# Binding a leucine-rich helix of an adenylyltransferase/cytidyltransferase family protein

A lysine stands between two tyrosines, just ahead of a run of leucines, on a helix of the target, an adenylyltransferase/cytidyltransferase family protein from Metamycoplasmataceae. The binder is a 94-residue helical miniprotein. Every structure here is predicted, and every binding outcome is computed from those structures rather than measured.

Target sequence: MIKAIFPGSFDPFHEGHRFVVKQALQDFDFIFIVVSWNENKKRQNTFVKSKEEIEKMFSNEKDRIQVLINEKELTTDLAKKLNCFNIIRGCRNEEDKFYEEKLKYKYLLLEKRLNFFYYFANENTRNISSSNLKNKQ

Starting binder: NELRERFYEEIREILQPLIELIERLAEEDGDDPELVERYINRILRRFVDDDEEEAFDLLDLVPKVYPDRDFIELAREVKRKYRELRREYREALQ

Folding the sequences together gives this model.
Amino acid sequence: MIKAIFPGSFDPFHEGHRFVVKQALQDFDFIFIVVSWNENKKRQNTFVKSKEEIEKMFSNEKDRIQVLINEKELTTDLAKKLNCFNIIRGCRNEEDKFYEEKLKYKYLLLEKRLNFFYYFANENTRNISSSNLKNKQ
Amino acid sequence: NELRERFYEEIREILQPLIELIERLAEEDGDDPELVERYINRILRRFVDDDEEEAFDLLDLVPKVYPDRDFIELAREVKRKYRELRREYREALQ
């Protein structure tokens, strides 16, 4: 069973996020969708409300998805706790790729076991996300 | 033990300018101080544990996060000083 973690603020969880999960379910057997705190953003919905909305959206895939709340831990600490080192990231555009690459190296400074899988959140940019099929670490 | 403690003190001294540069670059980038402290502690631990390969790998990752020409030059100097210090320490143990 190949598992992955998809972290995000998800306030709200929108169609781009749904498309990322749909693509990732072709590569992974099980996904932890983790509603994470972001100190740089104010939440409009509670963590619990976001979790419930995501659970409702994926009710037909409940044996392949678990929604978790992470209010205080770094993603690297959560990966250790779940014993799952595959990280899903969504990219909206080319500028996001630049930001995401820098973020990857920040995480690798803390935990070299992490593997990053990138999915474009827009079907029109699907061909640009060729790297989402490989673990380059 | 006194030799090992001196080795550790000298390692910290060699790394200090590099640590200060990492802290400055991370602050300019707006990074969480707790995250930066974890980077630094991991780097320091690898040098103190005398794990050269992993220590140097971590130094090579830093410019991928914070591109900076001064860092690259300083890291090169730190690697050189560390190798000299380690050789002296190992010779003293024999």

The starting design, initially the current lead, lays its second and third helices against target Tyr105, Lys106, Leu109 and Leu110.

## Around target Lys106 and Leu110

The first candidate combines D31R and V65S. Binder Asp31 forms a salt bridge with target Lys106, and Val65 packs against Tyr105 and Lys106. Honestly, the mutant looks like a large step backward in predicted binding. No reliable pose emerges. Charge repulsion and a polar group in a nonpolar contact could each contribute.

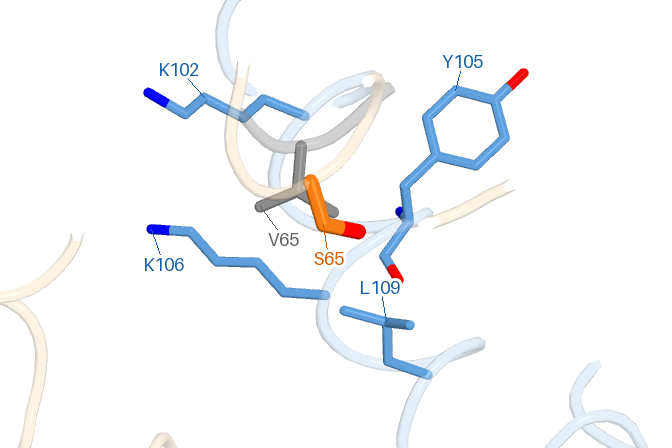
V65S laid onto the earlier pose near target Tyr105 and Lys106, with the old side chain gray, the new one orange and target residues blue. Here and below, any dashes link polar atoms that lie close in one sampled model; the text goes by what most predictions agree on, which may be fewer bonds.

R42M replaces a binder arginine that touches target Leu109 and Leu110 and hydrogen-bonds to their backbone. Looking at R42M, the computed verdict is unfavorable. The placement becomes uncertain, plausibly because methionine's side chain cannot donate a hydrogen bond.

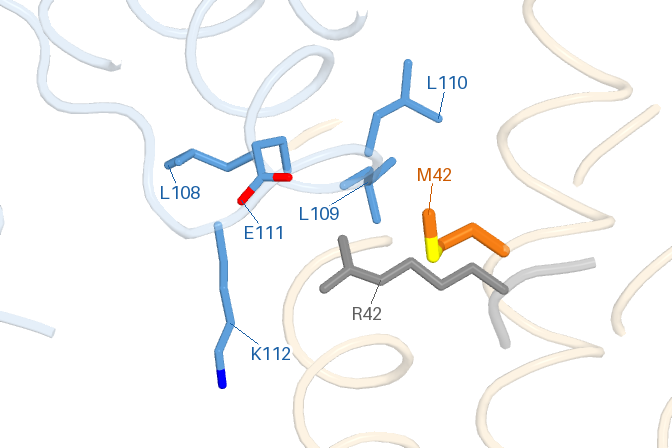
R42M beside target Leu109 and Leu110.

L35F and Y39I both fall in the binder's second helix, where Leu35 contacts target Leu74 and Leu110, and Tyr39 contacts Lys106, Leu109 and Leu110. With both applied, predicted binding is enhanced, and this becomes the current lead. Phe35 lies against Lys106 and Leu110, Ile39 touches only Leu109, and binder Arg42 stops packing on Leu109. The ring at 35 may occupy space the tyrosine vacates, though neither change is tested alone.

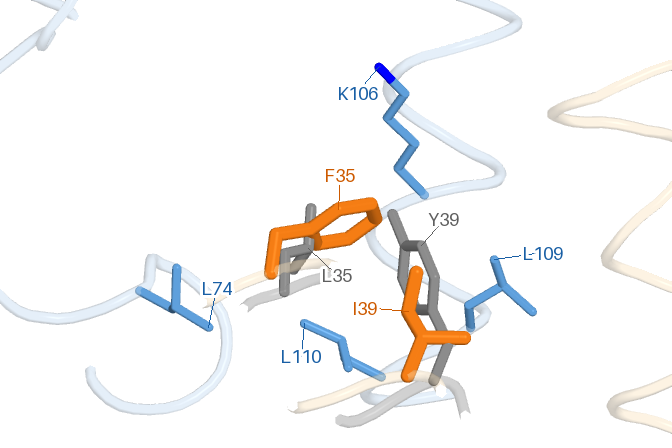
L35F and Y39I among target Leu74, Lys106, Leu109 and Leu110.

The binder is next altered by D29Q and R42W. Its Asp29 pairs with target Lys102 and Lys106, while Arg42 bonds to the backbone of Leu109 and Leu110. The modelled grip is greatly loosened, with no dependable pose. Glutamine gives up the negative charge, and a rigid tryptophan may struggle to reach the backbone as arginine does.

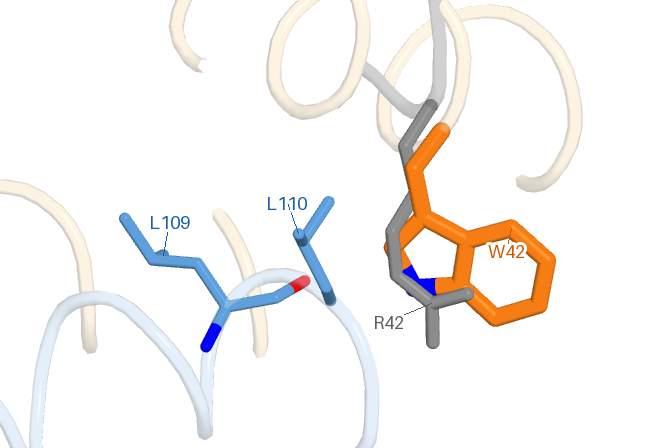
R42W next to target Leu109 and Leu110.

V65D comes with Y66F. In the current lead, Val65 nestles among target Tyr105, Lys106, Leu109 and Lys102, while binder Tyr66 only grazes Lys106. Honestly, this mutant looks like a major setback in the prediction. It finds no convincing placement. Burying aspartate's charge seems the likelier cost, although the lost hydroxyl cannot be excluded.

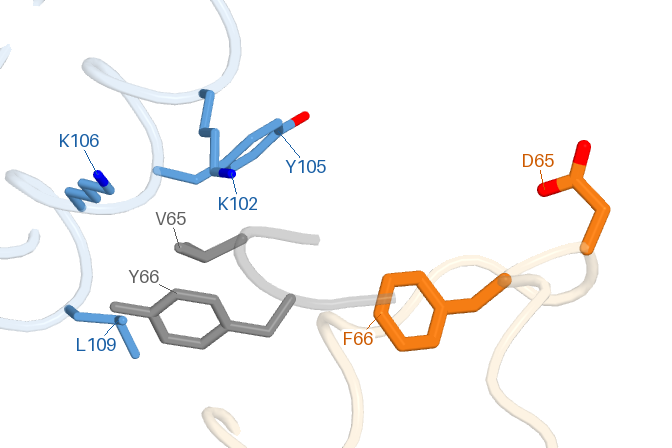
V65D and Y66F laid onto the earlier pose near target Tyr105, Lys106 and Leu109.

D31Y changes only the binder loop aspartate that pairs with target Lys106. Looking at D31Y, the predicted verdict is unfavorable. Tyr31 makes no lasting contact with the target, which suggests that the salt bridge is useful and a ring does not replace it.

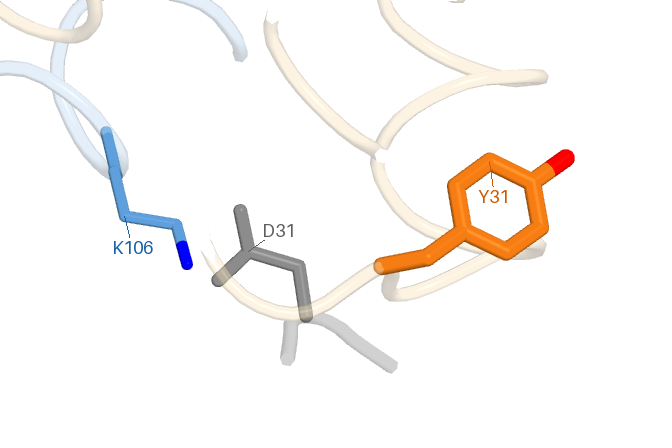
D31Y near target Lys106.

## The face of target Tyr105 and Leu109

I39R and L61Y replace binder Ile39, which rests on target Leu109, and Leu61, which rests on Tyr105, Leu108 and Leu109. With these applied, binding is expected to be reduced. Yet Arg39 reaches Lys106, Leu109 and Leu110, Tyr61 keeps the leucine's partners, and binder Phe35 and Val62 gain packing. The contacts do not explain the loss, though a positive charge beside Lys106 may be costly.

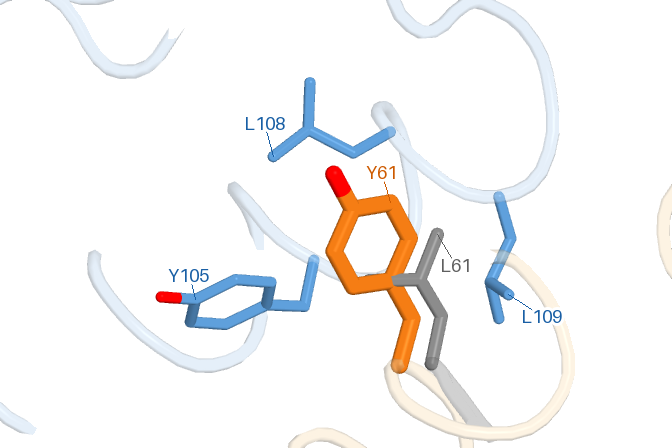
L61Y against target Tyr105, Leu108 and Leu109.

The binder is altered by V65A, trimming the valine that touches target Lys102, Tyr105, Lys106 and Leu109. Its predicted grip is thereby tightened, and this candidate becomes the current lead. Ala65 keeps Tyr105 and Lys106. Binder Phe35 now also meets Leu74 and Tyr107, and Asp31 packs against Lys106, although Glu54 loses a salt bridge to target Lys112. The smaller side chain probably lets the helices settle more snugly.

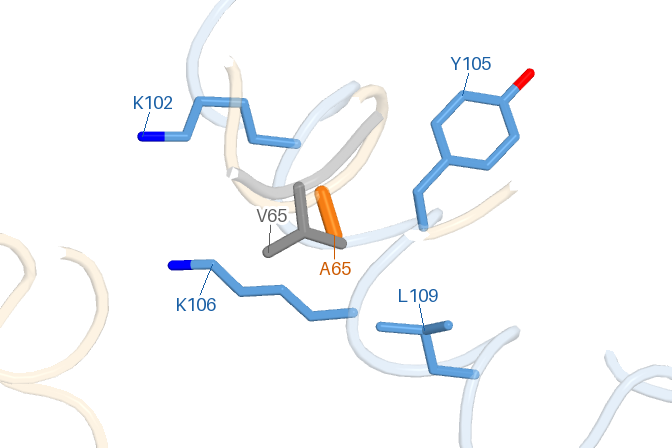
V65A facing target Lys102, Tyr105, Lys106 and Leu109.

## The binder's loops and flanks

D32R and P67L change two binder loops. Asp32 sits against the like-charged target Glu39, and Pro67 touches Lys102. Honestly, the mutant looks like a severe step backward for modelled binding. No trustworthy pose results. Arginine ought to complement Glu39, so losing proline's rigidity is one suspect, but the charge reversal could also disturb its own loop.

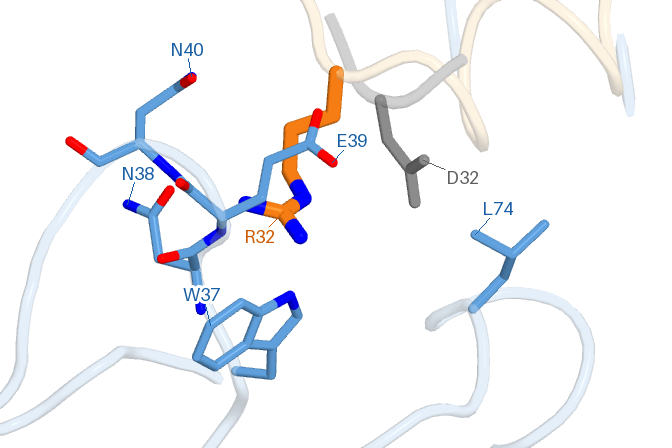
D32R laid onto the earlier pose near target Glu39 and Leu74.

Another candidate pairs P67L, again removing the proline beside target Lys102, with L58R, at a binder leucine that contacts Leu109. Looking at this pair, the computed verdict is strongly unfavorable. The pose is again unresolved. The shared proline change may be responsible, but a charge against Leu109 is also a plausible cause.

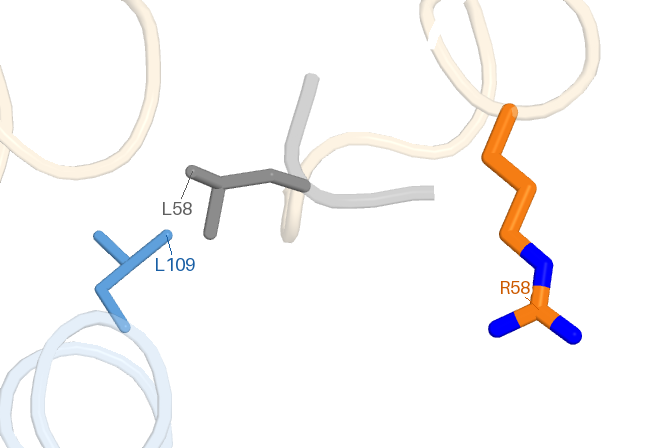
L58R laid onto the earlier pose beside target Leu109.

E73R reverses a charge on the binder's fourth helix, where Glu73 has no persistent target contact. With E73R applied, predicted binding is roughly maintained, and the current lead stays. Arg73 also stays clear of the target, which probably explains the indifference. The salt bridge from binder Glu54 to target Lys112 reappears without evident benefit.

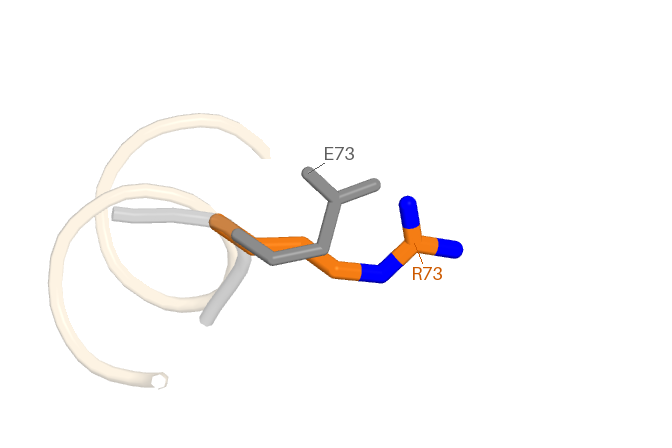
E73R, with no target residue close enough to draw.

## Across the second and third helices

The binder is altered by R38L and A65Y. Its Arg38 pairs with target Asp77 and lies on Leu74 and Leu110, while Ala65 faces Tyr105 and Lys106. The computed grip is thereby loosened. Leu38 retains only Leu110. Tyr65 adds Lys102 and Leu109, including a backbone hydrogen bond to Lys102, and the Glu54 salt bridge returns, but binder Asp29 and Asp31 both release Lys106. The ring may displace that lysine, and the lost Asp77 pairing could matter too.

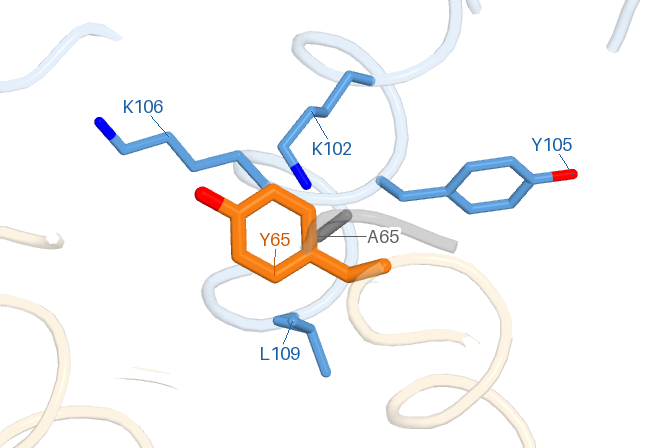
A65Y among target Lys102, Tyr105, Lys106 and Leu109.

I39H and A65W replace binder Ile39, now against target Leu109 and Leu110, and Ala65, against Tyr105 and Lys106. Honestly, this mutant looks like a steep decline in predicted binding. It has no credible pose. Tryptophan may be too bulky and histidine too polar for these spots, though their effects cannot be separated.

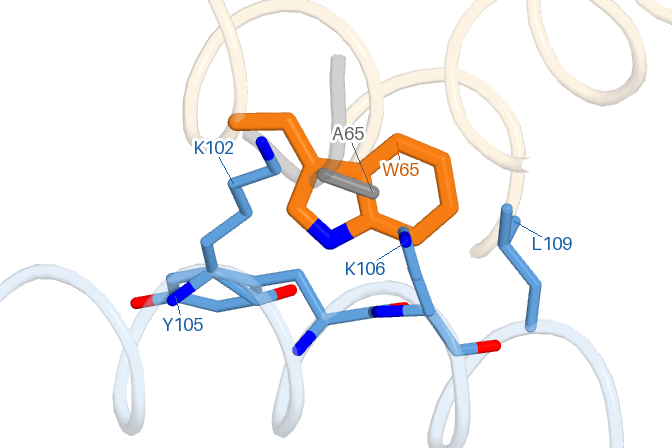
A65W near target Tyr105, Lys106 and Leu109.

R42S and L58A shorten two binder side chains. Arg42 packs on target Leu109 and Leu110 and bonds to their backbone, and Leu58 leans on Leu109. Looking at this pair, the predicted verdict is favorable, making it the current lead. Ser42 keeps a hydrogen bond to the Leu109 backbone and touches Leu110, while Ala58 only brushes Leu109. Binder Ile39 reaches Lys106, Ile43 reaches Leu109, and Arg46 gains a bond to the Leu108 backbone. Together the changes seem to make room for neighbors while preserving a hydrogen bond that methionine could not supply.

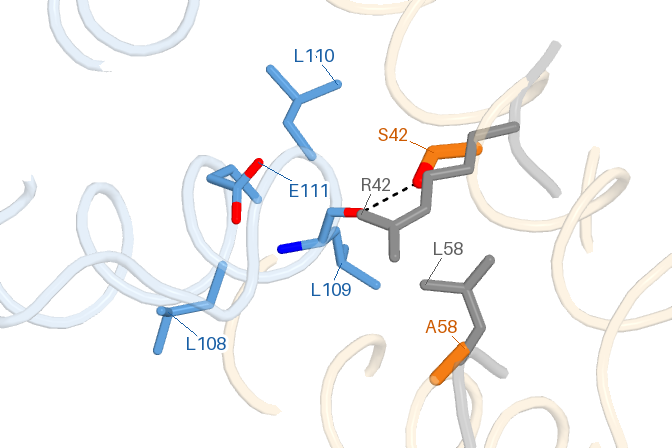
R42S and L58A around target Leu108, Leu109 and Leu110.

F35V and A65E act on either side of target Lys106. Binder Phe35 contacts it along with Leu74, Tyr107 and Leu110, and Ala65 contacts it along with Tyr105. With both applied, binding is expected to be sharply reduced. The binder shifts, leaving Val35 on target Lys72 and Leu74 and Glu65 without a stable partner. Binder Asp29 loses its salt bridge to Lys102, and Asp31 and Arg38 lose packing. Valine probably underfills the ring's space, while glutamate may be too long and charged for alanine's.

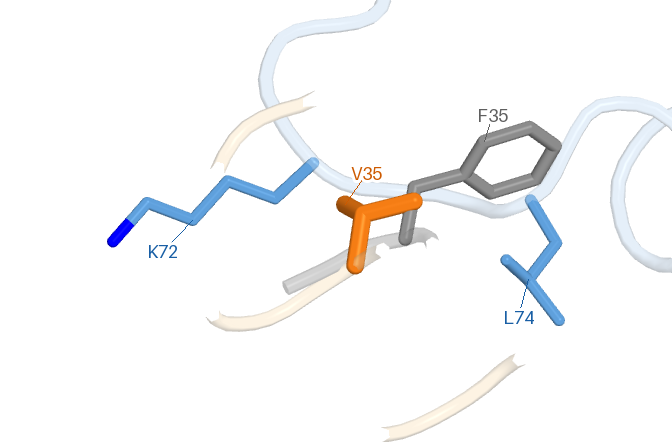
F35V near target Lys72 and Leu74, with the old binder laid onto the new pose.

The binder is altered by R46V and L61P. Its Arg46 bonds to the backbone of target Leu108 and Leu109, and Leu61 covers those leucines and Tyr105. The modelled grip is much loosened. The pose moves, neither new residue holds a contact, and binder Ile39, Ser42 and Ile43 lose interactions with Lys106 or Leu109. Valine's side chain cannot hydrogen-bond, and proline likely distorts the third helix.

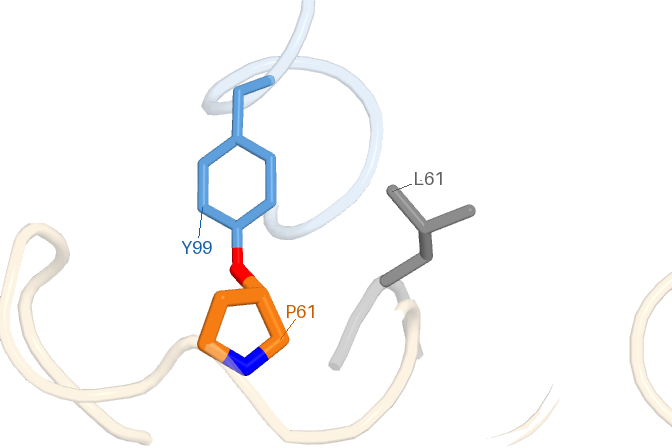
L61P near target Tyr99, with the old binder laid onto the new pose.

## What the target wants

The best design carries L35F, Y39I, R42S, L58A and V65A. Its modelled interface is confident, and it is predicted to bind far better than the start.

Final binder: NELRERFYEEIREILQPLIELIERLAEEDGDDPEFVERIINSILRRFVDDDEEEAFDALDLVPKAYPDRDFIELAREVKRKYRELRREYREALQ

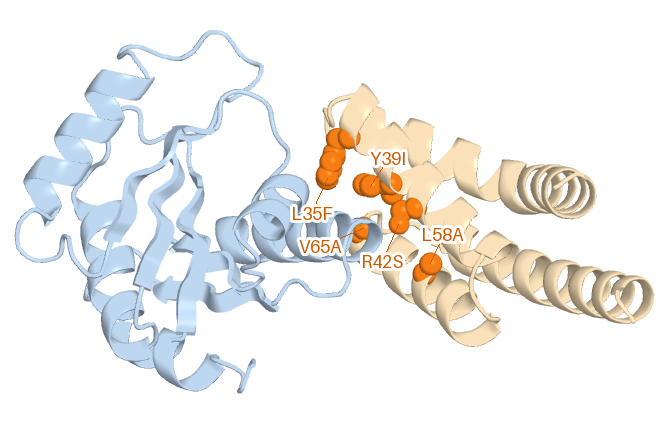
The final complex, with the target pale blue, the binder pale orange and side chains that differ from the start as orange spheres.

The predictions favor a close nonpolar fit around target Tyr105, Lys106, Leu109 and Leu110. The binder supplies an aromatic ring at 35, aliphatic side chains at 39, 43 and 61, and small alanines at 58 and 65. Among these, only the gain from Ala65 is shown by a single change.

Around that core, they favor acidic binder residues at 29 and 31 facing target Lys102 and Lys106, and an arginine at 38 facing Asp77. Hydrogen-bond donors at 42 and 46, here serine and arginine, engage the backbone at the end of the target helix.

They argue against removing the acid at 31 or putting methionine at 42. More tentatively, since the evidence comes from paired changes, they disfavor polar, charged or bulky residues at 65, positive charge at 39 or 58, proline at 61, and losing Pro67. Added contacts alone do not ensure better predicted binding, and shorter side chains can do better where they appear to let their neighbors reach the target.